Substitutions in a minibinder against a Clostridium PadR domain

A helix-borne tyrosine, contacted by both helices of the starting minibinder, marks this site on the Clostridium transcription regulator PadR N-terminal domain-containing protein. All structures and binding changes here come from a computational model, not from measurement.

Target sequence: MEDKYKPLTESTYYVMTAFLYEKHGYAIKMFLEDKTHGRISLGPGTLYGIINKLNEKNYLTPIEDDENDKRNSYELTDEGKEVLKNEYERIKEIYTFGERFIGKKL

Starting binder: MKKKRKKGKLTAEEIFEGFMAELEDIAEEMKKQGNPEEAEKMLEEWRKELEESLLEYLEEEEQ

Predicted structure:
């Protein structure tokens, strides 16, 4: 049972999002650097640690893609996708609150 | 419909080895582009980072 009120870390949110498009750990790093123009740049150790945790929580699952490829391939599980979607909705609420009230004073 | 075959849940060590395979592929490409010394240095740094992360994970799991 996931805790829907506990936010993901920023890095985890980005990594899970990237797994919608990429399936290898290092490709996640490259995807994020490209799409955020370098603002999100995760070290290999940090990325490996996040993948370990996502695997442990059953948010990420290995898939077989190419028998000749020694790299692991992953995809988000249905549970992982739901967690990511819930976090996206939470962030939208945070953004909308700021949009309504911050702009009036800053 | 043919489902993608699952390997079952990977251990931290198995995830480590797969990640190292990715990094070795990148280093090999760097060597082909004429940067063999930089490729080896970077691979050594990456391996150290991954080893430290694996050891930390295993220590936490042991508790």
């Amino acid at each position: 049972m996931e805790d829907k009120y506990k936010p993901l870390t920023e890095s985890t949110y980005y990594v899970m999002t990237a797994f919608l498009y990429e399936k290898h750990g290092y490709a996640i790093k490259m995807f994020l650097e490209d799409k955020t123009h370098g603002r999100i740049s995760l070290g290999p150790g940090t990325l490996y640690g996040i993948i370990n945790k996502l695997n442990e929580k059953n948010y990420l699952t290995p898939i077989e893609d190419d028998e000749n490829d020694k790299r692991n391939s992953y995809e988000l599980t249905d549970e992982g996708k739901e967690v990511l979607k819930n976090e996206y909705e939470r962030i939208k609420e945070i953004y909308t609150f700021g949009e309504r009230f911050i702009g009036k004073k800053l | 419909m043919k489902k993608k075959r699952k390997k079952g849940k990977l251990t931290a060590e198995e995830i480590f080895e797969g990640f190292m395979a990715e990094l070795e592929d990148i280093a090999e490409e760097m060597k082909k582009q004429g940067n063999p010394e930089e490729a080896e240095k970077m691979l050594e740094e990456w391996r150290k980072e991954l080893e430290e992360s694996l050891l930390e994970y295993l220590e936490e799991e042991e508790q």

The tyrosine is target Y48. Each trial modifies the reference, the best design so far, and its substitutions are kept only if it becomes the new reference.

Trial 1. If E22->L, L54->M and Y57->N are introduced, predicted binding weakens greatly. No reliable pose emerges. In the reference, L54 and Y57 on helix 2 touch target Y48 and N52, while E22 on helix 1 hydrogen-bonds to the backbone of target G25 and Y26. Leucine cannot make those bonds, a plausible cause.

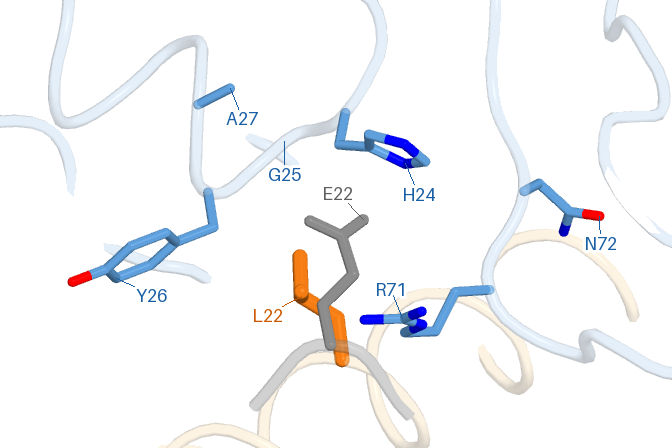
E22->L near target G25 and Y26, with the old side chain gray, the new one orange and target residues blue. In every panel, a dashed line is a polar contact in that particular model; the text counts only contacts that most of the models share.

Trial 2. For R5->I, I15->L, F16->W and I26->L, predicted affinity declines sharply. The model cannot place this variant with confidence. The original I15 lies against target Y48, N52 and N55, F16 against Y48, and I26 against target Y26. These three stay hydrophobic, so shape may matter.

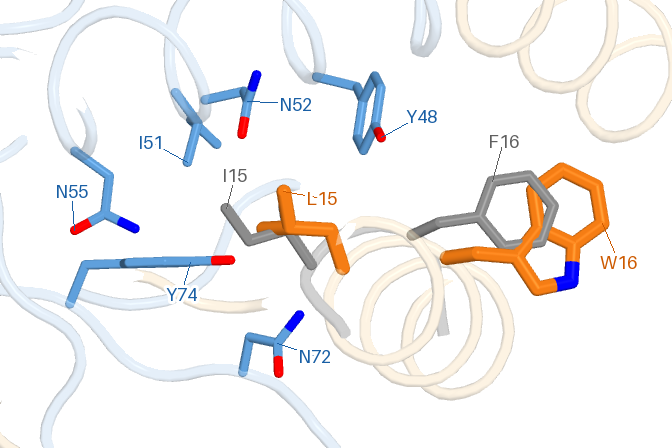
I15->L and F16->W beside target Y48, N52 and N55.

Trial 3. The variant with R5->N, K9->R, D25->A and L54->M gives about the same predicted affinity, and the reference stays. In the binder's opening loop, R9 still touches target N55 but drops the hydrogen bond to the E56 backbone. M54 keeps the Y48 contact, suggesting it was not the main problem in trial 1.

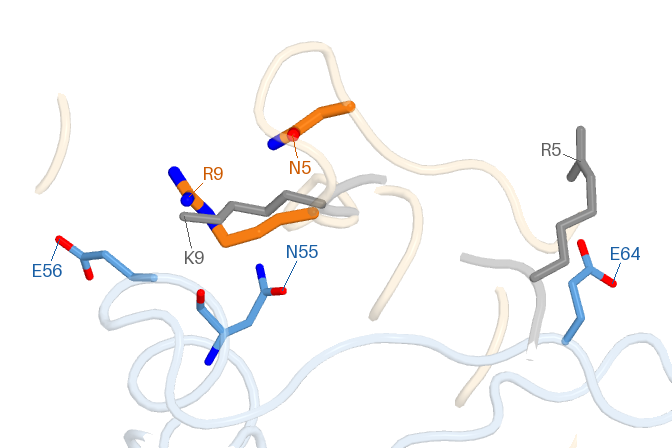
K9->R and R5->N with target N55, E56 and E64.

Trial 4. The K9->H, A12->P, E14->V, E22->G mutant is expected to bind less avidly than the reference. P12 and V14 preserve their backbone bonds to target Y48 and N72, but H9 makes no lasting contact. Glycine at 22 has no side chain to bond with target G25 and Y26, and may also loosen helix 1.

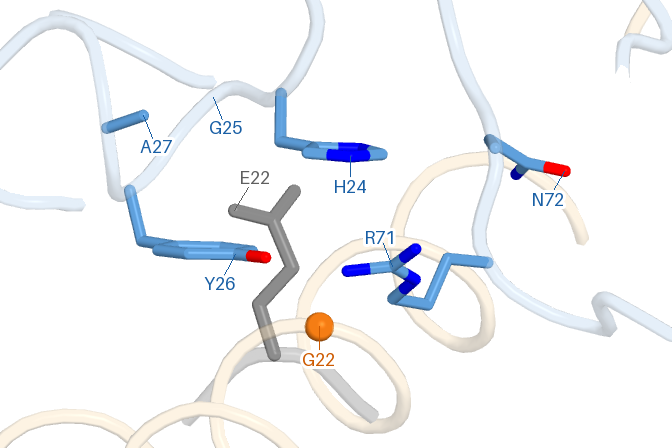
E22->G beside target H24, G25, Y26 and R71.

Trial 5. Adding K2->P, K9->N and S53->A should tighten binding in the model, and this design becomes the reference. N9 hydrogen-bonds to the backbone of target N55, whereas lysine reached that of E56. A53 gives up serine's bond to target G45 but stays against Y48, whose ring may suit a small nonpolar neighbor. P2 makes no steady contact. Elsewhere, binder F19 reaches target I51, E22 bonds to the A27 backbone, and D25 forms a salt bridge with R71. No single substitution can be credited.

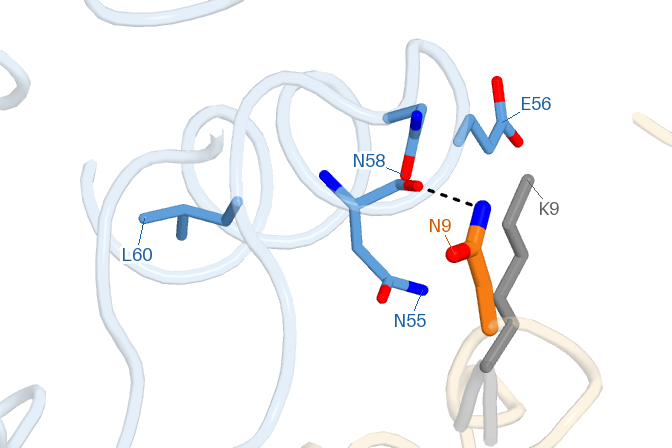
K9->N next to target N55 and E56.

Trial 6. If L10->K, E49->M, L50->M and Y57->A go in, predicted binding weakens. L10, just before helix 1, nestles among target P62, N72 and Y74. Lysine loses Y74 and brings charge to a largely nonpolar spot, a likely cost. Both methionines retain the earlier contacts, while A57 only grazes target N52.

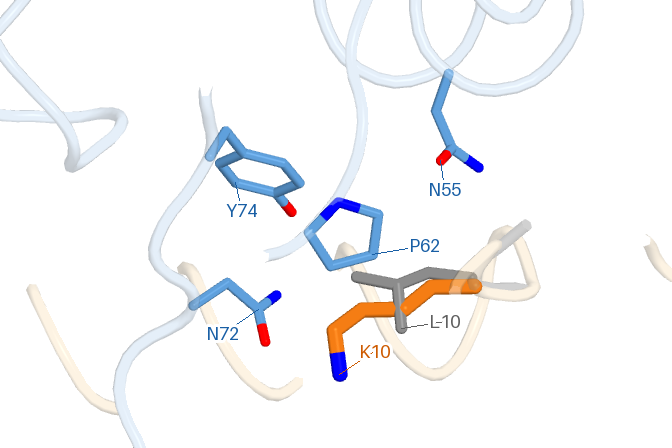
L10->K among target P62, N72 and Y74.

Trial 7. With I15->S, A21->V, D25->E and E61->L, computed affinity falls far below the reference. V21 and E25 still engage target R71. S15 trades isoleucine's packing against target Y48, N52 and N55 for hydrogen bonds to N52, Y74 and N72. These apparently do not make up for the lost hydrophobic bulk.

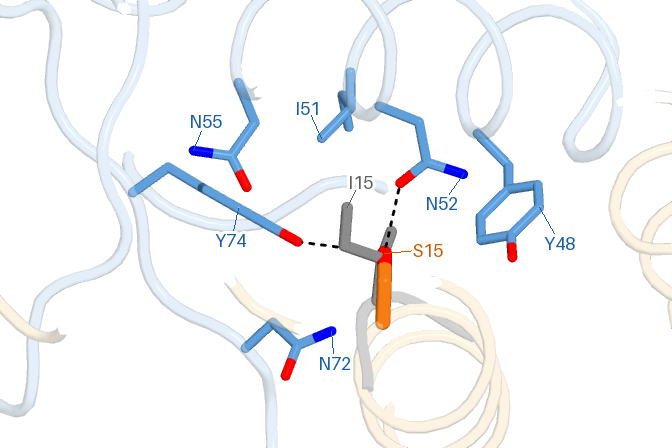
I15->S with target Y48, N52, N55 and Y74.

Trial 8. The I15->T, I26->S, L54->Y variant shows a large predicted loss. Threonine branches like isoleucine but is smaller and polar, and it reaches only target Y48. Binder L10 also loses its backbone bond to target N55. S26 and Y54 keep their partners, though serine offers target Y26 little nonpolar surface.

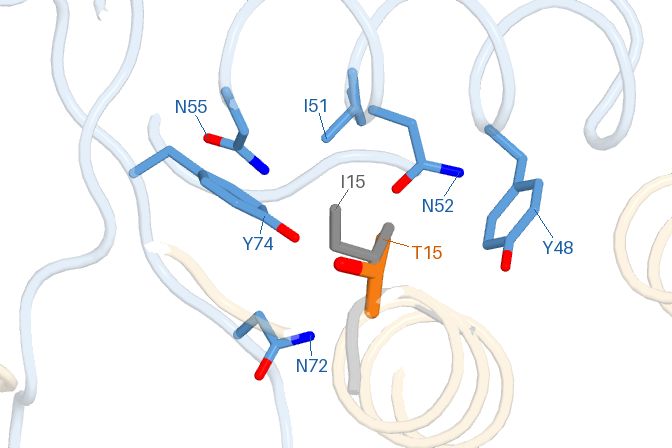
I15->T facing target Y48, N52 and N55.

Trial 9. The N9->L, L10->I, E14->D, E49->D mutant is predicted to bind less tightly. L9 no longer holds target N55, and I10 keeps P62 but misses N72 and Y74, suggesting that leucine's shape matters. D14 retains its backbone bond, and D49 gains a bond to target G45.

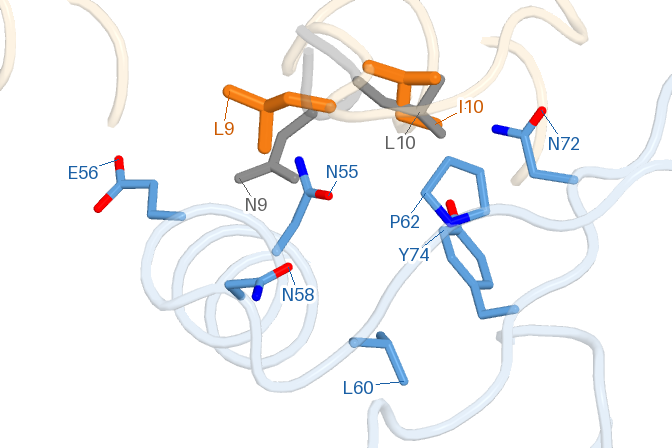
L10->I and N9->L near target N55, P62, N72 and Y74.

Trial 10. Adding E14->V, E22->D, E49->R and Y57->F makes modelled binding much weaker. D22 still bonds to the backbone of target G25 and Y26 but, one carbon shorter, loses H24 and A27. The other three keep their contacts. Glutamate's reach may count, though these modest changes do not fully explain the drop.

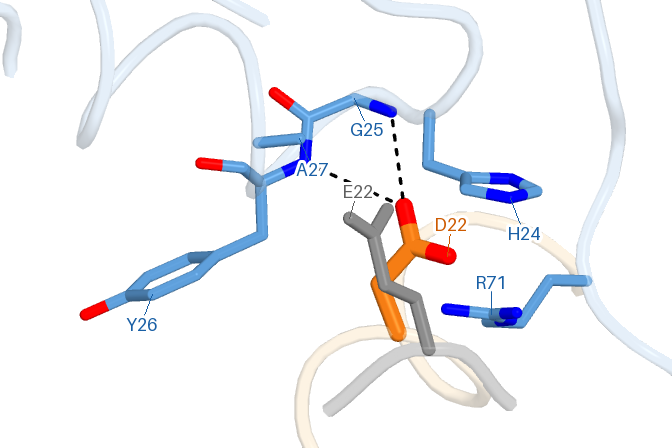
E22->D beside target H24, G25, Y26 and A27.

Trial 11. If R5->E, F16->Y, E22->A and D25->T are introduced, binding is expected to weaken. Y16 stays on target Y48, but A22 cannot bond to the G25 to A27 backbone, and T25 loses the R71 salt bridge. The binder shifts, with L10 and E14 letting go of target N72, so the two acids may help position it.

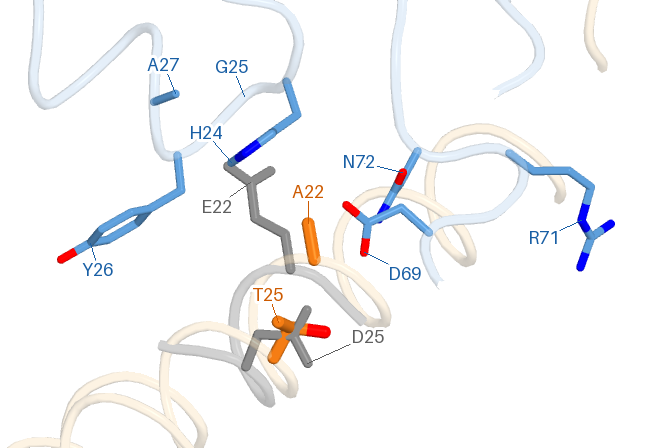
E22->A and D25->T near target G25, Y26 and R71.

Trial 12. For A12->I, G18->T, I26->G and Y57->W, predicted affinity declines steeply. There is no dependable pose to explain it. Threonine might crowd target K70 to N72, which G18 skims, and glycine removes the side chain that met target Y26.

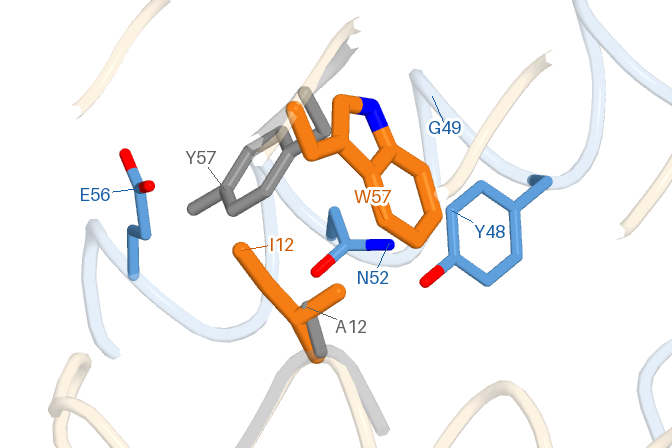
Y57->W and A12->I laid onto the reference pose, near target Y48 and N52.

Trial 13. The variant carrying L10->F, A12->L, L23->W and A53->S gives a large predicted loss. F10 keeps leucine's partners, L12 adds target N52, W23 adds K29, and S53 regains the G45 bond. Binder D25 loses its salt bridge, but the contacts leave most of the loss unexplained. The bulkier side chains may fit poorly.

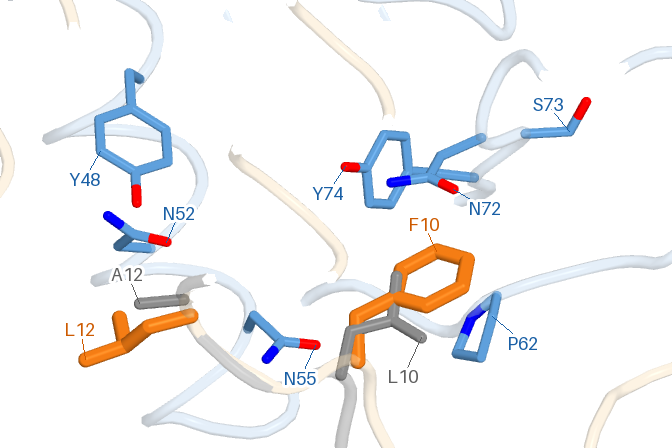
L10->F and A12->L with target Y48, N52, P62 and Y74.

Trial 14. The K6->I, L10->N, I26->M mutant is expected to bind far less avidly. I6 gains a backbone bond to target P62, and M26 still meets target Y26, though binder L23 no longer does. N10 replaces packing on Y74 with a hydrogen bond and loses N72, probably a poor exchange.

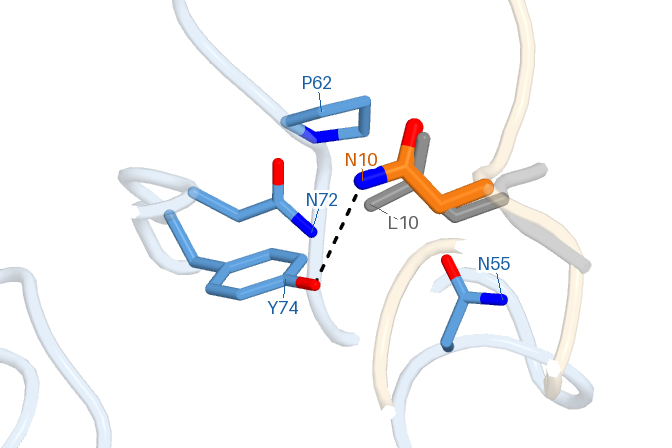
L10->N among target P62, N72 and Y74.

Trial 15. Adding A12->P, W46->H, E49->S and Y57->A makes predicted binding tighter, and this design becomes the reference. On helix 2, H46 loses tryptophan's contact with target K29 but keeps Y26 and P44, adding a hydrogen bond to Y26. S49 swaps contact with P44 for a bond to the G45 backbone. Binder I26 also reaches target M30, while E22 gives up its A27 bond.

P12 keeps the backbone bond to target Y48 and sits early in helix 1, where proline is usually tolerated. A57 only brushes Y48 and N52. Both appeared in losing trials, where the accompanying substitutions may have been responsible. Which of the four drives the gain is unresolved.

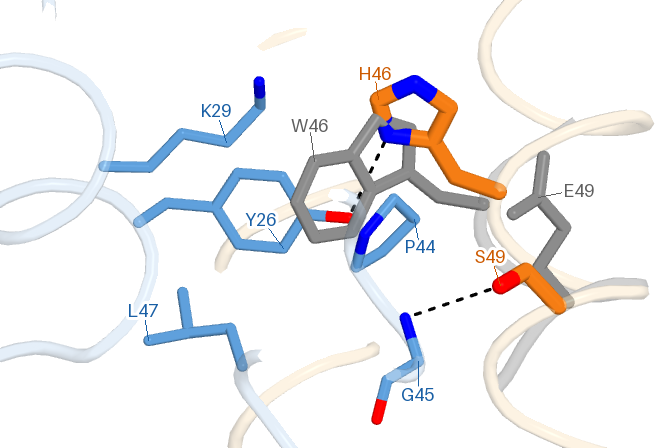
W46->H and E49->S beside target Y26, P44 and G45.

Trial 16. If K4->E, E14->A, L23->D and S49->F go in, predicted binding weakens severely. No trustworthy pose results. D23 puts charge where leucine lay against target Y26, and F49 cannot make serine's bond to G45. Either could contribute.

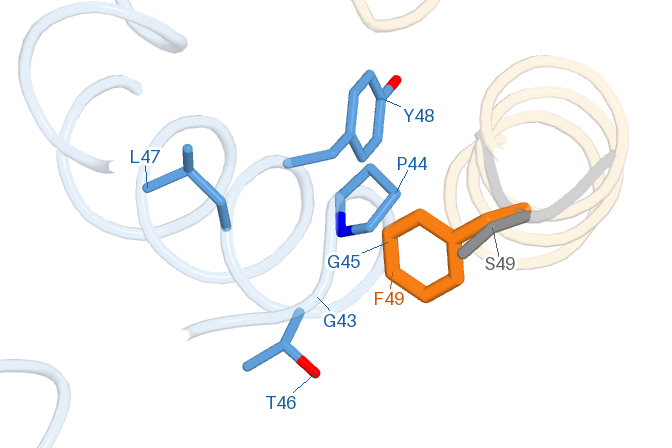
S49->F laid onto the reference pose, near target P44 and G45.

Trial 17. With P12->H, A21->Y, E22->A and E60->I, computed affinity declines greatly. H12 adds a bond to target N52, and Y21 stays on K70 and R71. However, A22 again forfeits the bonds to target G25 and Y26, and I60 removes a salt bridge with target K53, both plausible costs.

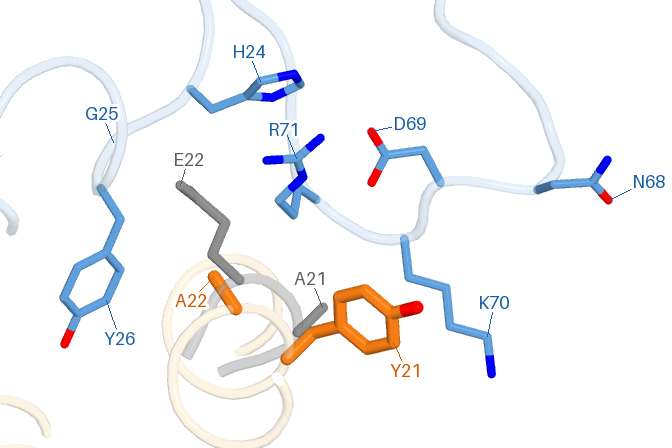
E22->A and A21->Y with target G25, Y26, K70 and R71.

The best design is that of trial 15, with a confidently modelled interface and predicted binding far better than the start. It carries K2->P, K9->N, A12->P, W46->H, E49->S, S53->A and Y57->A.

Final binder: MPKKRKKGNLTPEEIFEGFMAELEDIAEEMKKQGNPEEAEKMLEEHRKSLEEALLEALEEEEQ

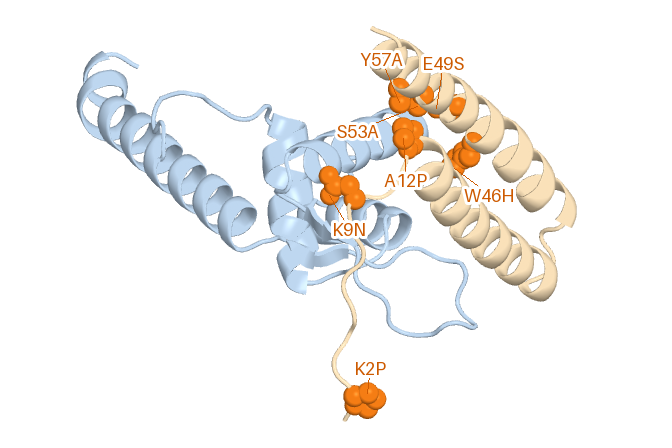
The final complex, target pale blue and binder pale orange, with side chains changed from the start as orange spheres.

The predictions favor a binder that covers the target's tyrosines with well-fitted nonpolar side chains: L10 against target Y74 and P62, I15 against Y48, F19 between Y26 and Y48, L23 and I26 on Y26, and L50, A53 and L54 around Y48. They also favor polar side chains that meet exposed target backbone, with E22 at G25 and Y26, N9 at N55 and S49 at G45, along with H46 bonding to target Y26.

Every trial that changes binder L10, I15, E22, L23 or I26 loses predicted affinity, although these positions always change alongside others. The model thus argues against shortening or removing the glutamate at 22, against polar residues at the nonpolar positions, and against assuming that a similar or larger hydrophobic residue will fit.